Mutations in a minibinder designed against a Thiomicrospira YfaZ family protein

The starting design was a minibinder of 85 residues in three helices, modeled against a YfaZ family protein from Thiomicrospira.

Target sequence: MKKIFQVLATSALVSASIPFAVQANEMGVNAQIANDSAKFGVFSSDVWMQETYRFDLGYQYNKDKDYVIDTSLAYIGKGVLDPNLDLGVKGKFAYAKAKDIDKVGTGILLGVHAAYWLPTATPTNVTVEYLVAPEVLAFTDAENLNELSVRANIRLLRNLQGFVGYRRFEVEYKEAKVKFDDGAHIGFELAF

Starting binder sequence: GIIAKLLDALRELKKVLKKLLKDVKKKKKDKKEEKKIAALLKIVSAAEKILGERASGKLSTKEVVIELLKIIFDFFRRYFGRDSQ

Co-folded model of the target and the binder:
């Protein structure tokens, strides 16, 4: 079965990520809720003065009963090009089930992360992420995947960050383009 | 530290992808699958090299970010520029 190799490659990527997650110096959970979707996740971050290494595992569903399971790794440099600008890269594996067309799409999305820190007393930033899986990195029934996320993040407590934003997560199947998420959201991230 | 764990993970992933690539080639077979596994192996190998240079102190944080962005943008230029039709 051609899809068996894709599943094995995907499983290897996920399995290679687990040892990283247990060694981080910050761990927690996050959630976001939009009008037509919700996403929940766990994260693990190794946060340093110059850089952050971050692992995420998430589950997202929408009103059409579509769902996405995803996992990601990011490298984020702090104060790159400008003292208030963090720049990085992210790789994400996504497993996306579109219920209406009964299709599974998987892919490896690659992209960029940018956060700009505002000159406020409360630590506040605007973060943009853009990730794409072209056809060469799209598997199963997906032809491509893309994700755009824009958030304003506010540190509410030492261990709690709130955010509002917009997220689009779209998978092109041969039959249709499916928007698993496309809207404004509010959410939080809680560290233990 | 943590970058060493990340490098171990990337090296393990590289091993798995090399094995999968050999298996796909032996089955005579699916050129699309072969291309996909080869592309992923190339990206993982490049990331492993750059993060290895970070771990050995050859690259600063800024240099790592720039080199990783170059890999991503070069990959996008190659695949979006050709596959947009």
């Amino acid at each position: 079965m051609k899809k068996i190799f894709q599943v094995l490659a995907t499983s290897a990527l996920v399995s290679a990520s687990i040892p990283f997650a247990v060694q981080a110096n910050e761990m927690g959970v996050n959630a976001q809720i939009a009008n037509d979707s919700a996403k929940f996740g766990v994260f693990s971050s190794d946060v340093w003065m110059q850089e952050t290494y971050r692992f995420d595992l998430g589950y997202q569903y929408n009103k059409d009963k579509d769902y996405v399971i995803d996992t990601s790794l990011a490298y984020i440099g702090k104060g790159v090009l400008d003292p208030n600008l963090d720049l990085g890269v992210k790789g994400k594996f996504a497993y996306a089930k579109a219920k209406d067309i009964d299709k599974v799409g998987t892919g490896i999305l690659l992209g960029v992360h940018a956060a700009y820190w505002l000159p406020t007393a409360t630590p506040t930033n605007v973060t943009v992420e853009y990730l794409v899986a072209p056809e060469v990195l799209a598997f199963t029934d997906a032809e491509n995947l893309n994700e755009l996320s824009v958030r304003a993040n506010i540190r509410l407590l030492r261990n709690l960050q709130g955010f509002v934003g917009y997220r689009r997560f779209e998978v092109e199947y041969k039959e249709a383009k499916v928007k698993f998420d496309d809207g404004a959201h509010i959410g939080f991230e809680l560290a233990f | 530290g943590i970058i060493a764990k990340l490098l171990d993970a990337l090296r393990e992933l590289k091993k798995v992808l090399k094995k999968l690539l050999k298996d796909v080639k032996k089955k005579k077979k699916d050129k699309k699958e072969e291309k996909k596994i080869a592309a992923l192996l190339k990206i993982v190998s490049a990331a492993e090299k750059i993060l290895g240079e970070r771990a050995s102190g050859k690259l600063s944080t800024k240099e790592v970010v720039i080199e990783l962005l170059k890999i991503i943008f070069d990959f996008f230029r190659r695949y979006f520029g050709r596959d947009s039709q």

All structures and binding effects described here were inferred by computation, not observed in experiments. Target residues are marked as such, and all others belong to the binder.

Helix 1 lay along the target's N-terminal helical region and reached target D46 and Y53. Helix 2 met the target loop from E135 to F139, with salt bridges from K32 to target E135 and from R54 to target E51. Helix 3 laid a largely hydrophobic face across the target strands bearing Y75, V89 and V132. Each mutant was made from, and compared with, the best design up to that point, called the parent sequence.

1. For L6I, the predicted change in binding was an increase. L6, in helix 1, had only grazed target F20 and L73, whereas I6 sat against target Y53. Branching closer to the backbone may have fitted this aromatic surface better. The gain came although I2 and K5 lost contact with target Q23, and F73 with target V112. The mutation was carried forward.

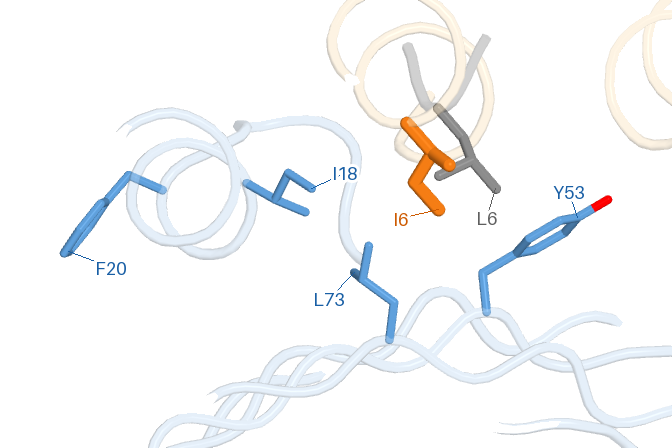
L6I with target I18, F20, Y53 and L73, showing the old side chain in gray, the new one in orange and target residues in blue. Here and below, any dashes link polar atoms that lie close in one sampled model; the discussion ignores those that don't recur across predictions.

2. The K36M mutant was predicted to bind more weakly than the parent sequence. K36, in helix 2, had lain against target V136 and F139 and hydrogen-bonded to the backbone of target A138. Methionine, which has no side-chain donor, kept only the contact with target V136. The pose shifted: K5 met target I18, I6 met target L73, and I43 left target L137. Lysine probably helped anchor the helix to the loop, and it was retained.

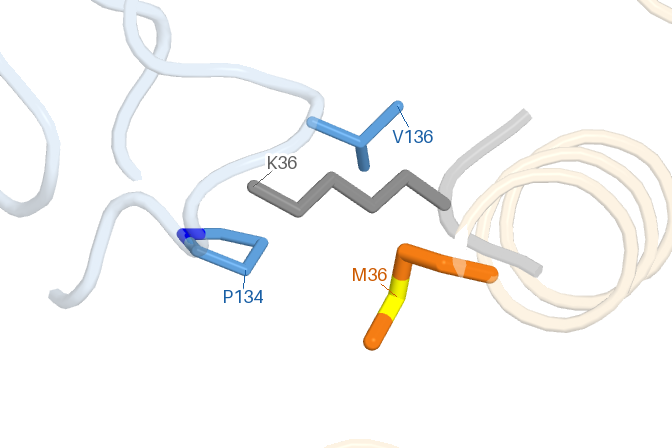
K36M with target P134 and V136, the old binder laid onto the new pose.

3. R54H and F80W were made together, and the computed outcome was essentially no change in binding. In helix 2, the salt bridge from R54 to target E51 gave way to hydrogen bonds and close contact between H54 and target E51 and Y75. In helix 3, W80 kept the contact of F80 with target V132 but lost target P134. I6 also gained target L73, and F73 regained target V112. Gains and losses may have balanced, and neither mutation was kept.

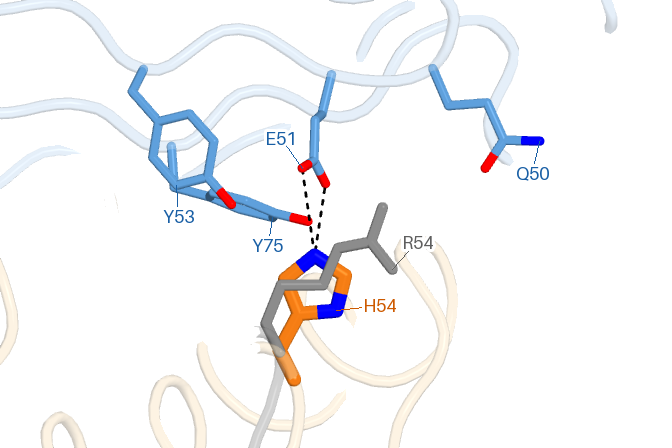
R54H with target Q50, E51, Y53 and Y75.

4. With K35E, predicted binding held steady. Lysine and glutamate alike only brushed target V136 from helix 2, which probably explains why reversing the charge mattered little. A39 lost its contact with target V136. The parent sequence stayed as it was.

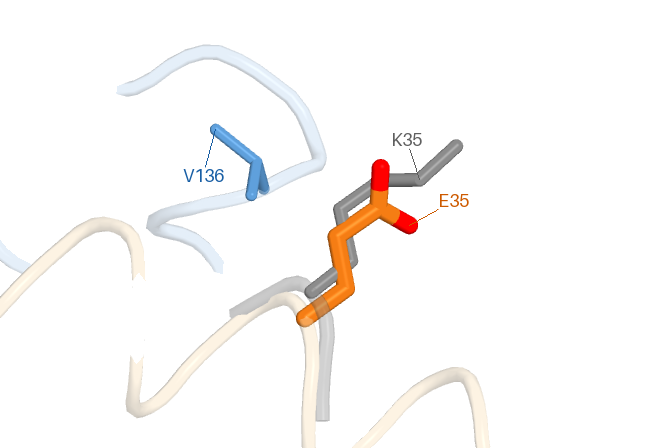
K35E with target V136.

5. The mutant carrying R54Q and L69E came out far behind the parent sequence in predicted binding. It could not be placed reliably on the target, so its contacts were unknown. R54 had paired with target E51, and L69, in helix 3, had nestled among target L87, V89 and V112. Removing a salt bridge and placing a carboxylate in a hydrophobic patch could each be costly, but their effects could not be separated. Both mutations were discarded.

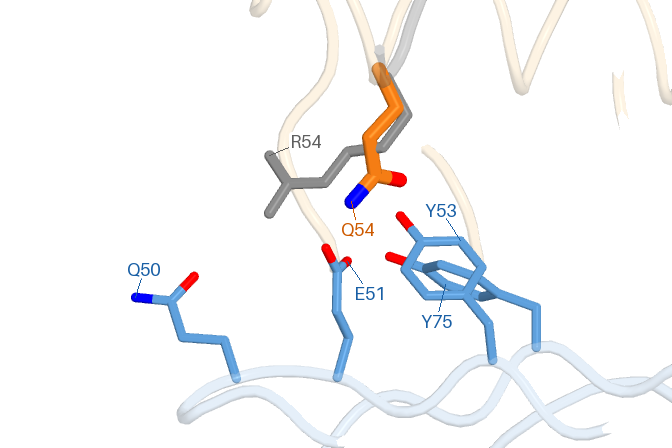
R54Q with target Q50, E51, Y53 and Y75, the mutant laid onto the earlier design's pose.

6. When T61R was modeled, the complex was destabilized. T61, in helix 3, had hydrogen-bonded to target Q50 and E51 and rested against target Q50, Y75 and G77. Arginine replaced these with a hydrogen bond to target T52. L51 gained target Y75, but V65 lost target V80 and L69 lost target L87. The long, charged side chain probably fitted poorly where a compact one had sat, and it was not kept.

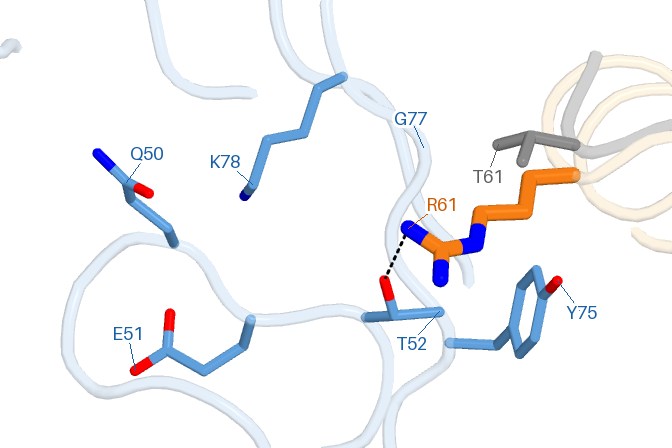
T61R with target Q50, E51, T52, Y75, G77 and K78.

7. For E33A with Y79F, the predicted change in binding was a decrease. E33, in helix 2, had touched target I4, whereas alanine made no lasting contact. In helix 3, F79 kept the contact of Y79 with target V136 and added target P134, while K5 regained target Q23. These mixed changes did not reveal which mutation was responsible, and both were dropped.

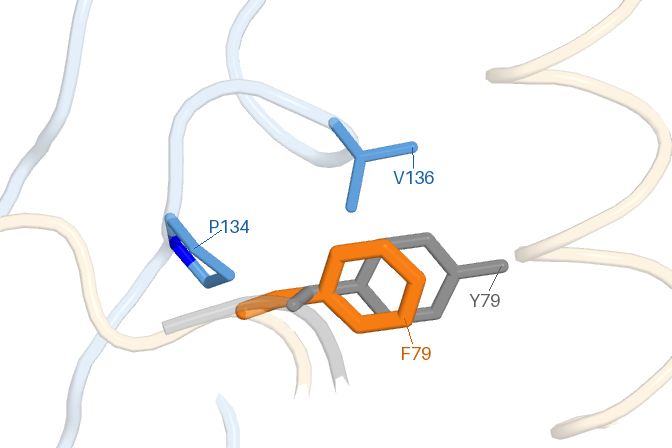
Y79F with target P134 and V136.

8. The I2A mutant was predicted to bind more strongly than the parent sequence. At the start of helix 1, alanine preserved the contacts of isoleucine with target D46 and Y53, and its backbone formed a new hydrogen bond to target D46. The smaller side chain may have let the end of the helix approach the aspartate. I2A joined L6I in the parent sequence.

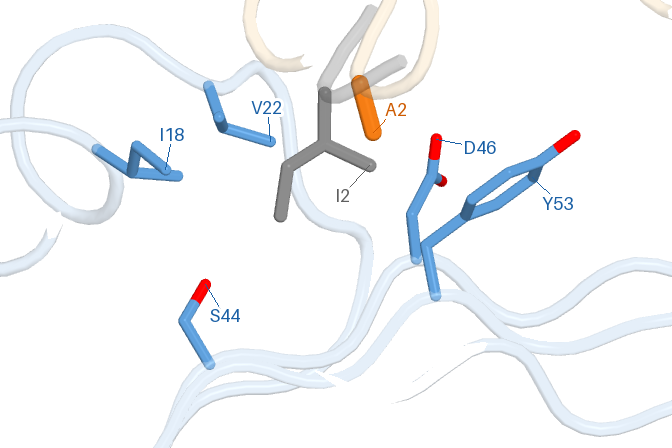
I2A with target I18, V22, S44, D46 and Y53.

9. I37L was introduced in helix 2, with no appreciable change in computed binding. Its contact moved from target I4 to target V7, apparently an even exchange of hydrophobic partners. D83 also came near the similarly charged target E135. The mutation was not adopted.

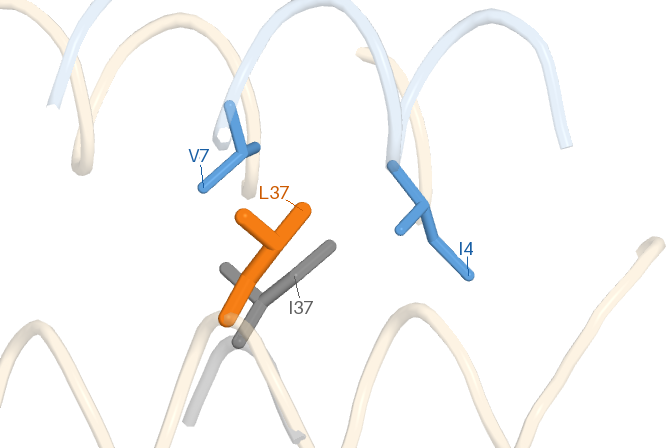
I37L with target I4 and V7.

10. With I6V, predicted binding deteriorated. In the parent sequence I6 lay against target Y53 and L73, but valine, one carbon smaller, only skimmed target Y53. Taken with the leucine of the starting design, this suggested that the site favored both the reach and the branching of isoleucine. I6 was retained.

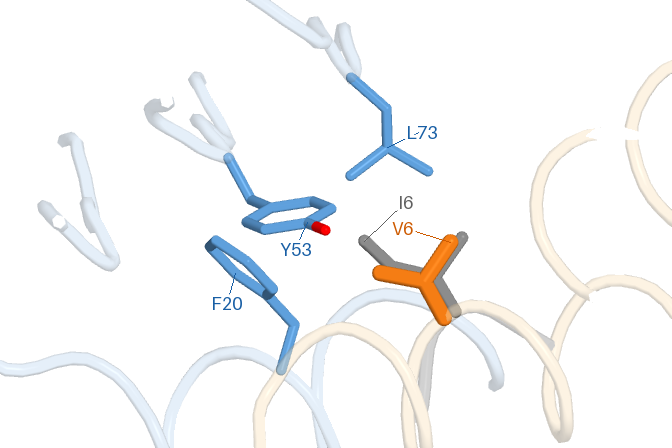
I6V with target F20, Y53 and L73.

11. R54Y was predicted to fall far behind the parent sequence. Tyrosine lost the salt bridge to target E51 and made only glancing contact with target Y75. Helix 1 was also affected: A2 lost its hydrogen bond and packing with target D46, and I3 left target Y53. A new hydrogen bond from K62 to the backbone of target G79 did not compensate. Since histidine had engaged target E51 in a tolerated double mutant, a polar link to this glutamate appeared to matter more than arginine itself. R54 was kept.

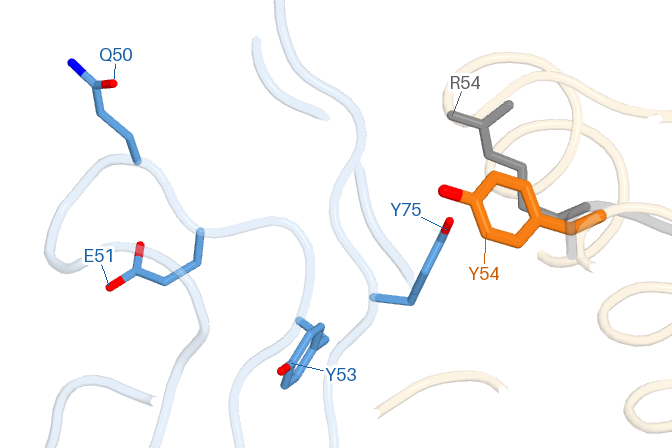
R54Y with target Q50, E51, Y53 and Y75.

12. When V64T and F80Q were modeled together in helix 3, the complex was stabilized. Threonine, similar in shape to valine, stayed against target Y75. Q80 only grazed target V132, where F80 had contacted target V132 and P134, and T61 lost its contact with target Y75. Both mutations added polarity, but the contacts did not explain the gain, and neither could be credited alone. Both were carried forward.

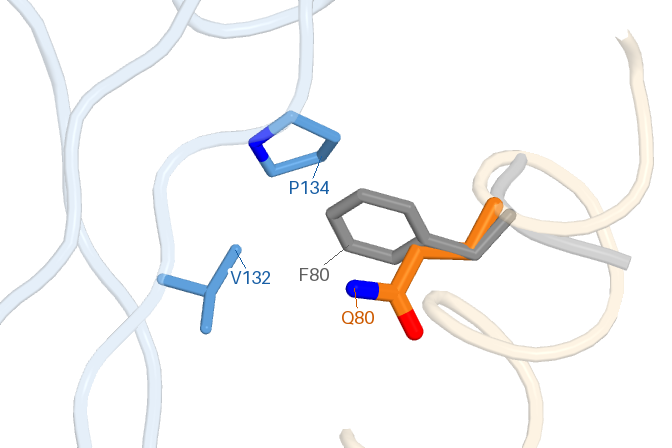
F80Q with target V132 and P134.

13. For L20A, the predicted change in binding was negligible. In this parent sequence, L20 in helix 1 was only marginally in reach of target F5 and L8. Alanine made no persistent contact, but there was probably little to lose. The mutation was not kept.

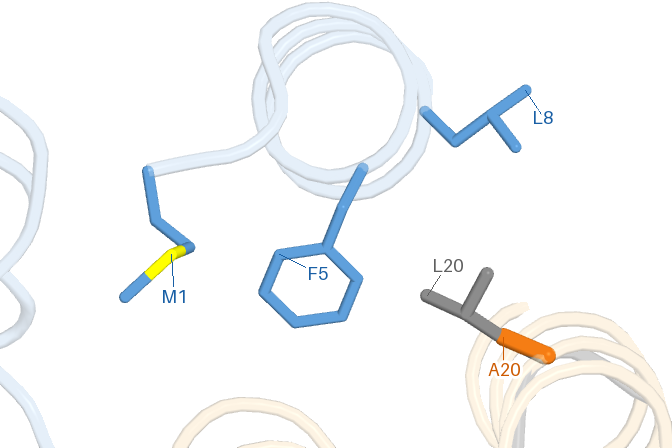
L20A with target M1, F5 and L8.

14. The L40I mutant was predicted to bind about as strongly as the parent sequence. This helix 2 position kept target I108 and exchanged target L137 for target L8 and F139. The hydrophobic surroundings seemed to accept either isomer, and L40 remained.

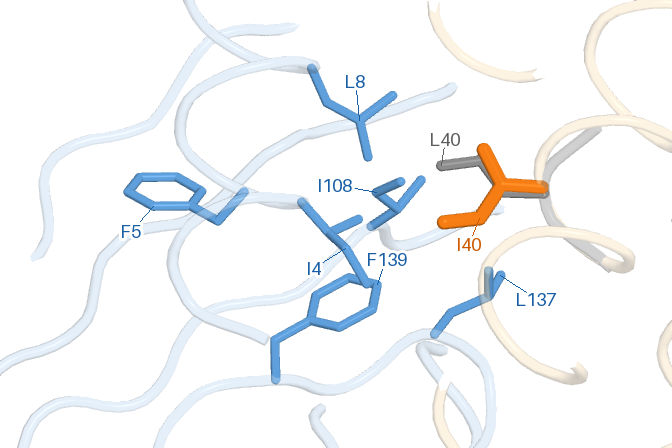
L40I with target I4, F5, L8, I108, L137 and F139.

15. L69I was made in helix 3, and computed binding was about unchanged. Isoleucine held on to target V89 and V112 but lost target L87, while F75 lost target P134. Keeping an aliphatic side chain in this patch may have been sufficient. The parent sequence kept L69.

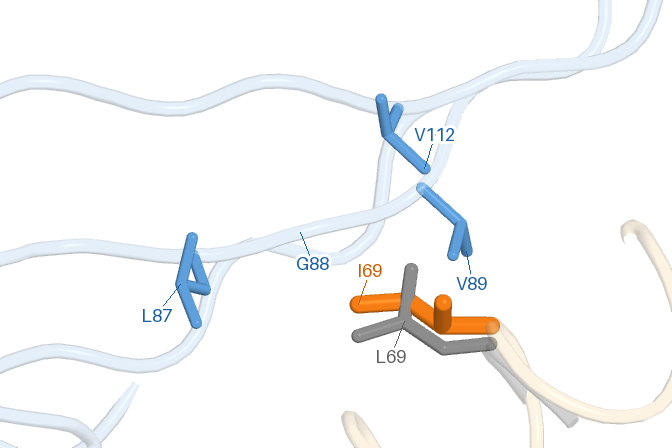
L69I with target L87, G88, V89 and V112.

16. With L68F, predicted binding stayed much the same. Both side chains reached target Y75 and V89 from helix 3, so the larger ring appeared to fit without finding new partners. It was not carried forward.

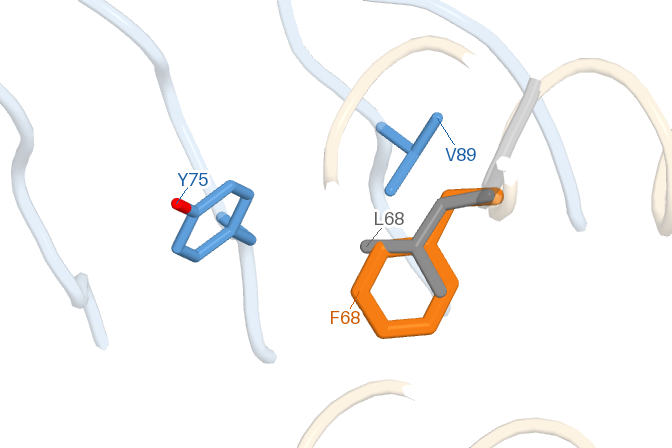
L68F with target Y75 and V89.

17. The mutant carrying G1S and T61V came out level with the parent sequence in predicted binding. At the N-terminus, G1 had lightly touched target Q23 and D46, whereas the backbone of S1 hydrogen-bonded to target Q23. V61 gave up the hydrogen bond of threonine to target E51 but fitted against target Q50, E51 and G77. Set beside T61R, this suggested that compactness mattered more than the hydroxyl, although G1S could have masked a loss. Neither mutation was adopted.

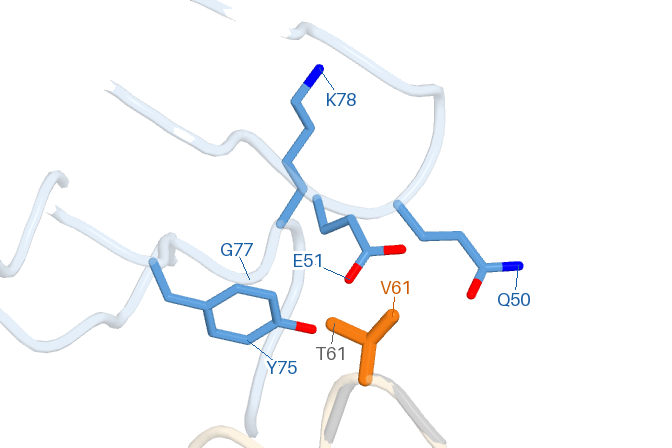
T61V with target Q50, E51, Y75, G77 and K78.

The best design overall carried I2A, L6I, V64T and F80Q. It was predicted to bind far better than the starting design, and its interface was modeled with confidence.

Final binder sequence: GAIAKILDALRELKKVLKKLLKDVKKKKKDKKEEKKIAALLKIVSAAEKILGERASGKLSTKETVIELLKIIFDFFRRYQGRDSQ

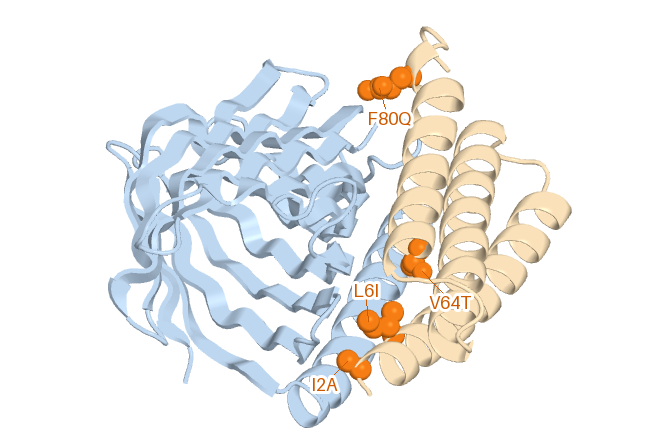
The whole final complex, with the target in pale blue, the binder in pale orange and the side chains changed by I2A, L6I, V64T and F80Q as orange spheres.

The predictions favored a broad hydrophobic interface with a few polar anchors. In the final model, V65, L68, L69, I72, F75 and F76 covered a surface that included target Y75, L87, V89, L110 and V132, while L40 and I43 met target I108 and L110. Conservative hydrophobic replacements at positions 40, 68 and 69 were tolerated but brought no gain. Helix 1 did best with a small residue at position 2, whose backbone bonded to target D46, and with isoleucine at position 6, against target F20, Y53 and L73.

The favored anchors were lysine at position 36, for the backbone of target A138, and a side chain at position 54 that formed a salt bridge or hydrogen bond with target E51. Position 61 suited a compact residue, and T64 and Q80 were favored as a pair. The predictions argued against leucine or valine at position 6, methionine at 36, arginine at 61 and especially tyrosine at 54. They also disfavored E33A with Y79F and, far more strongly, R54Q with L69E, although neither pair was separated into its parts.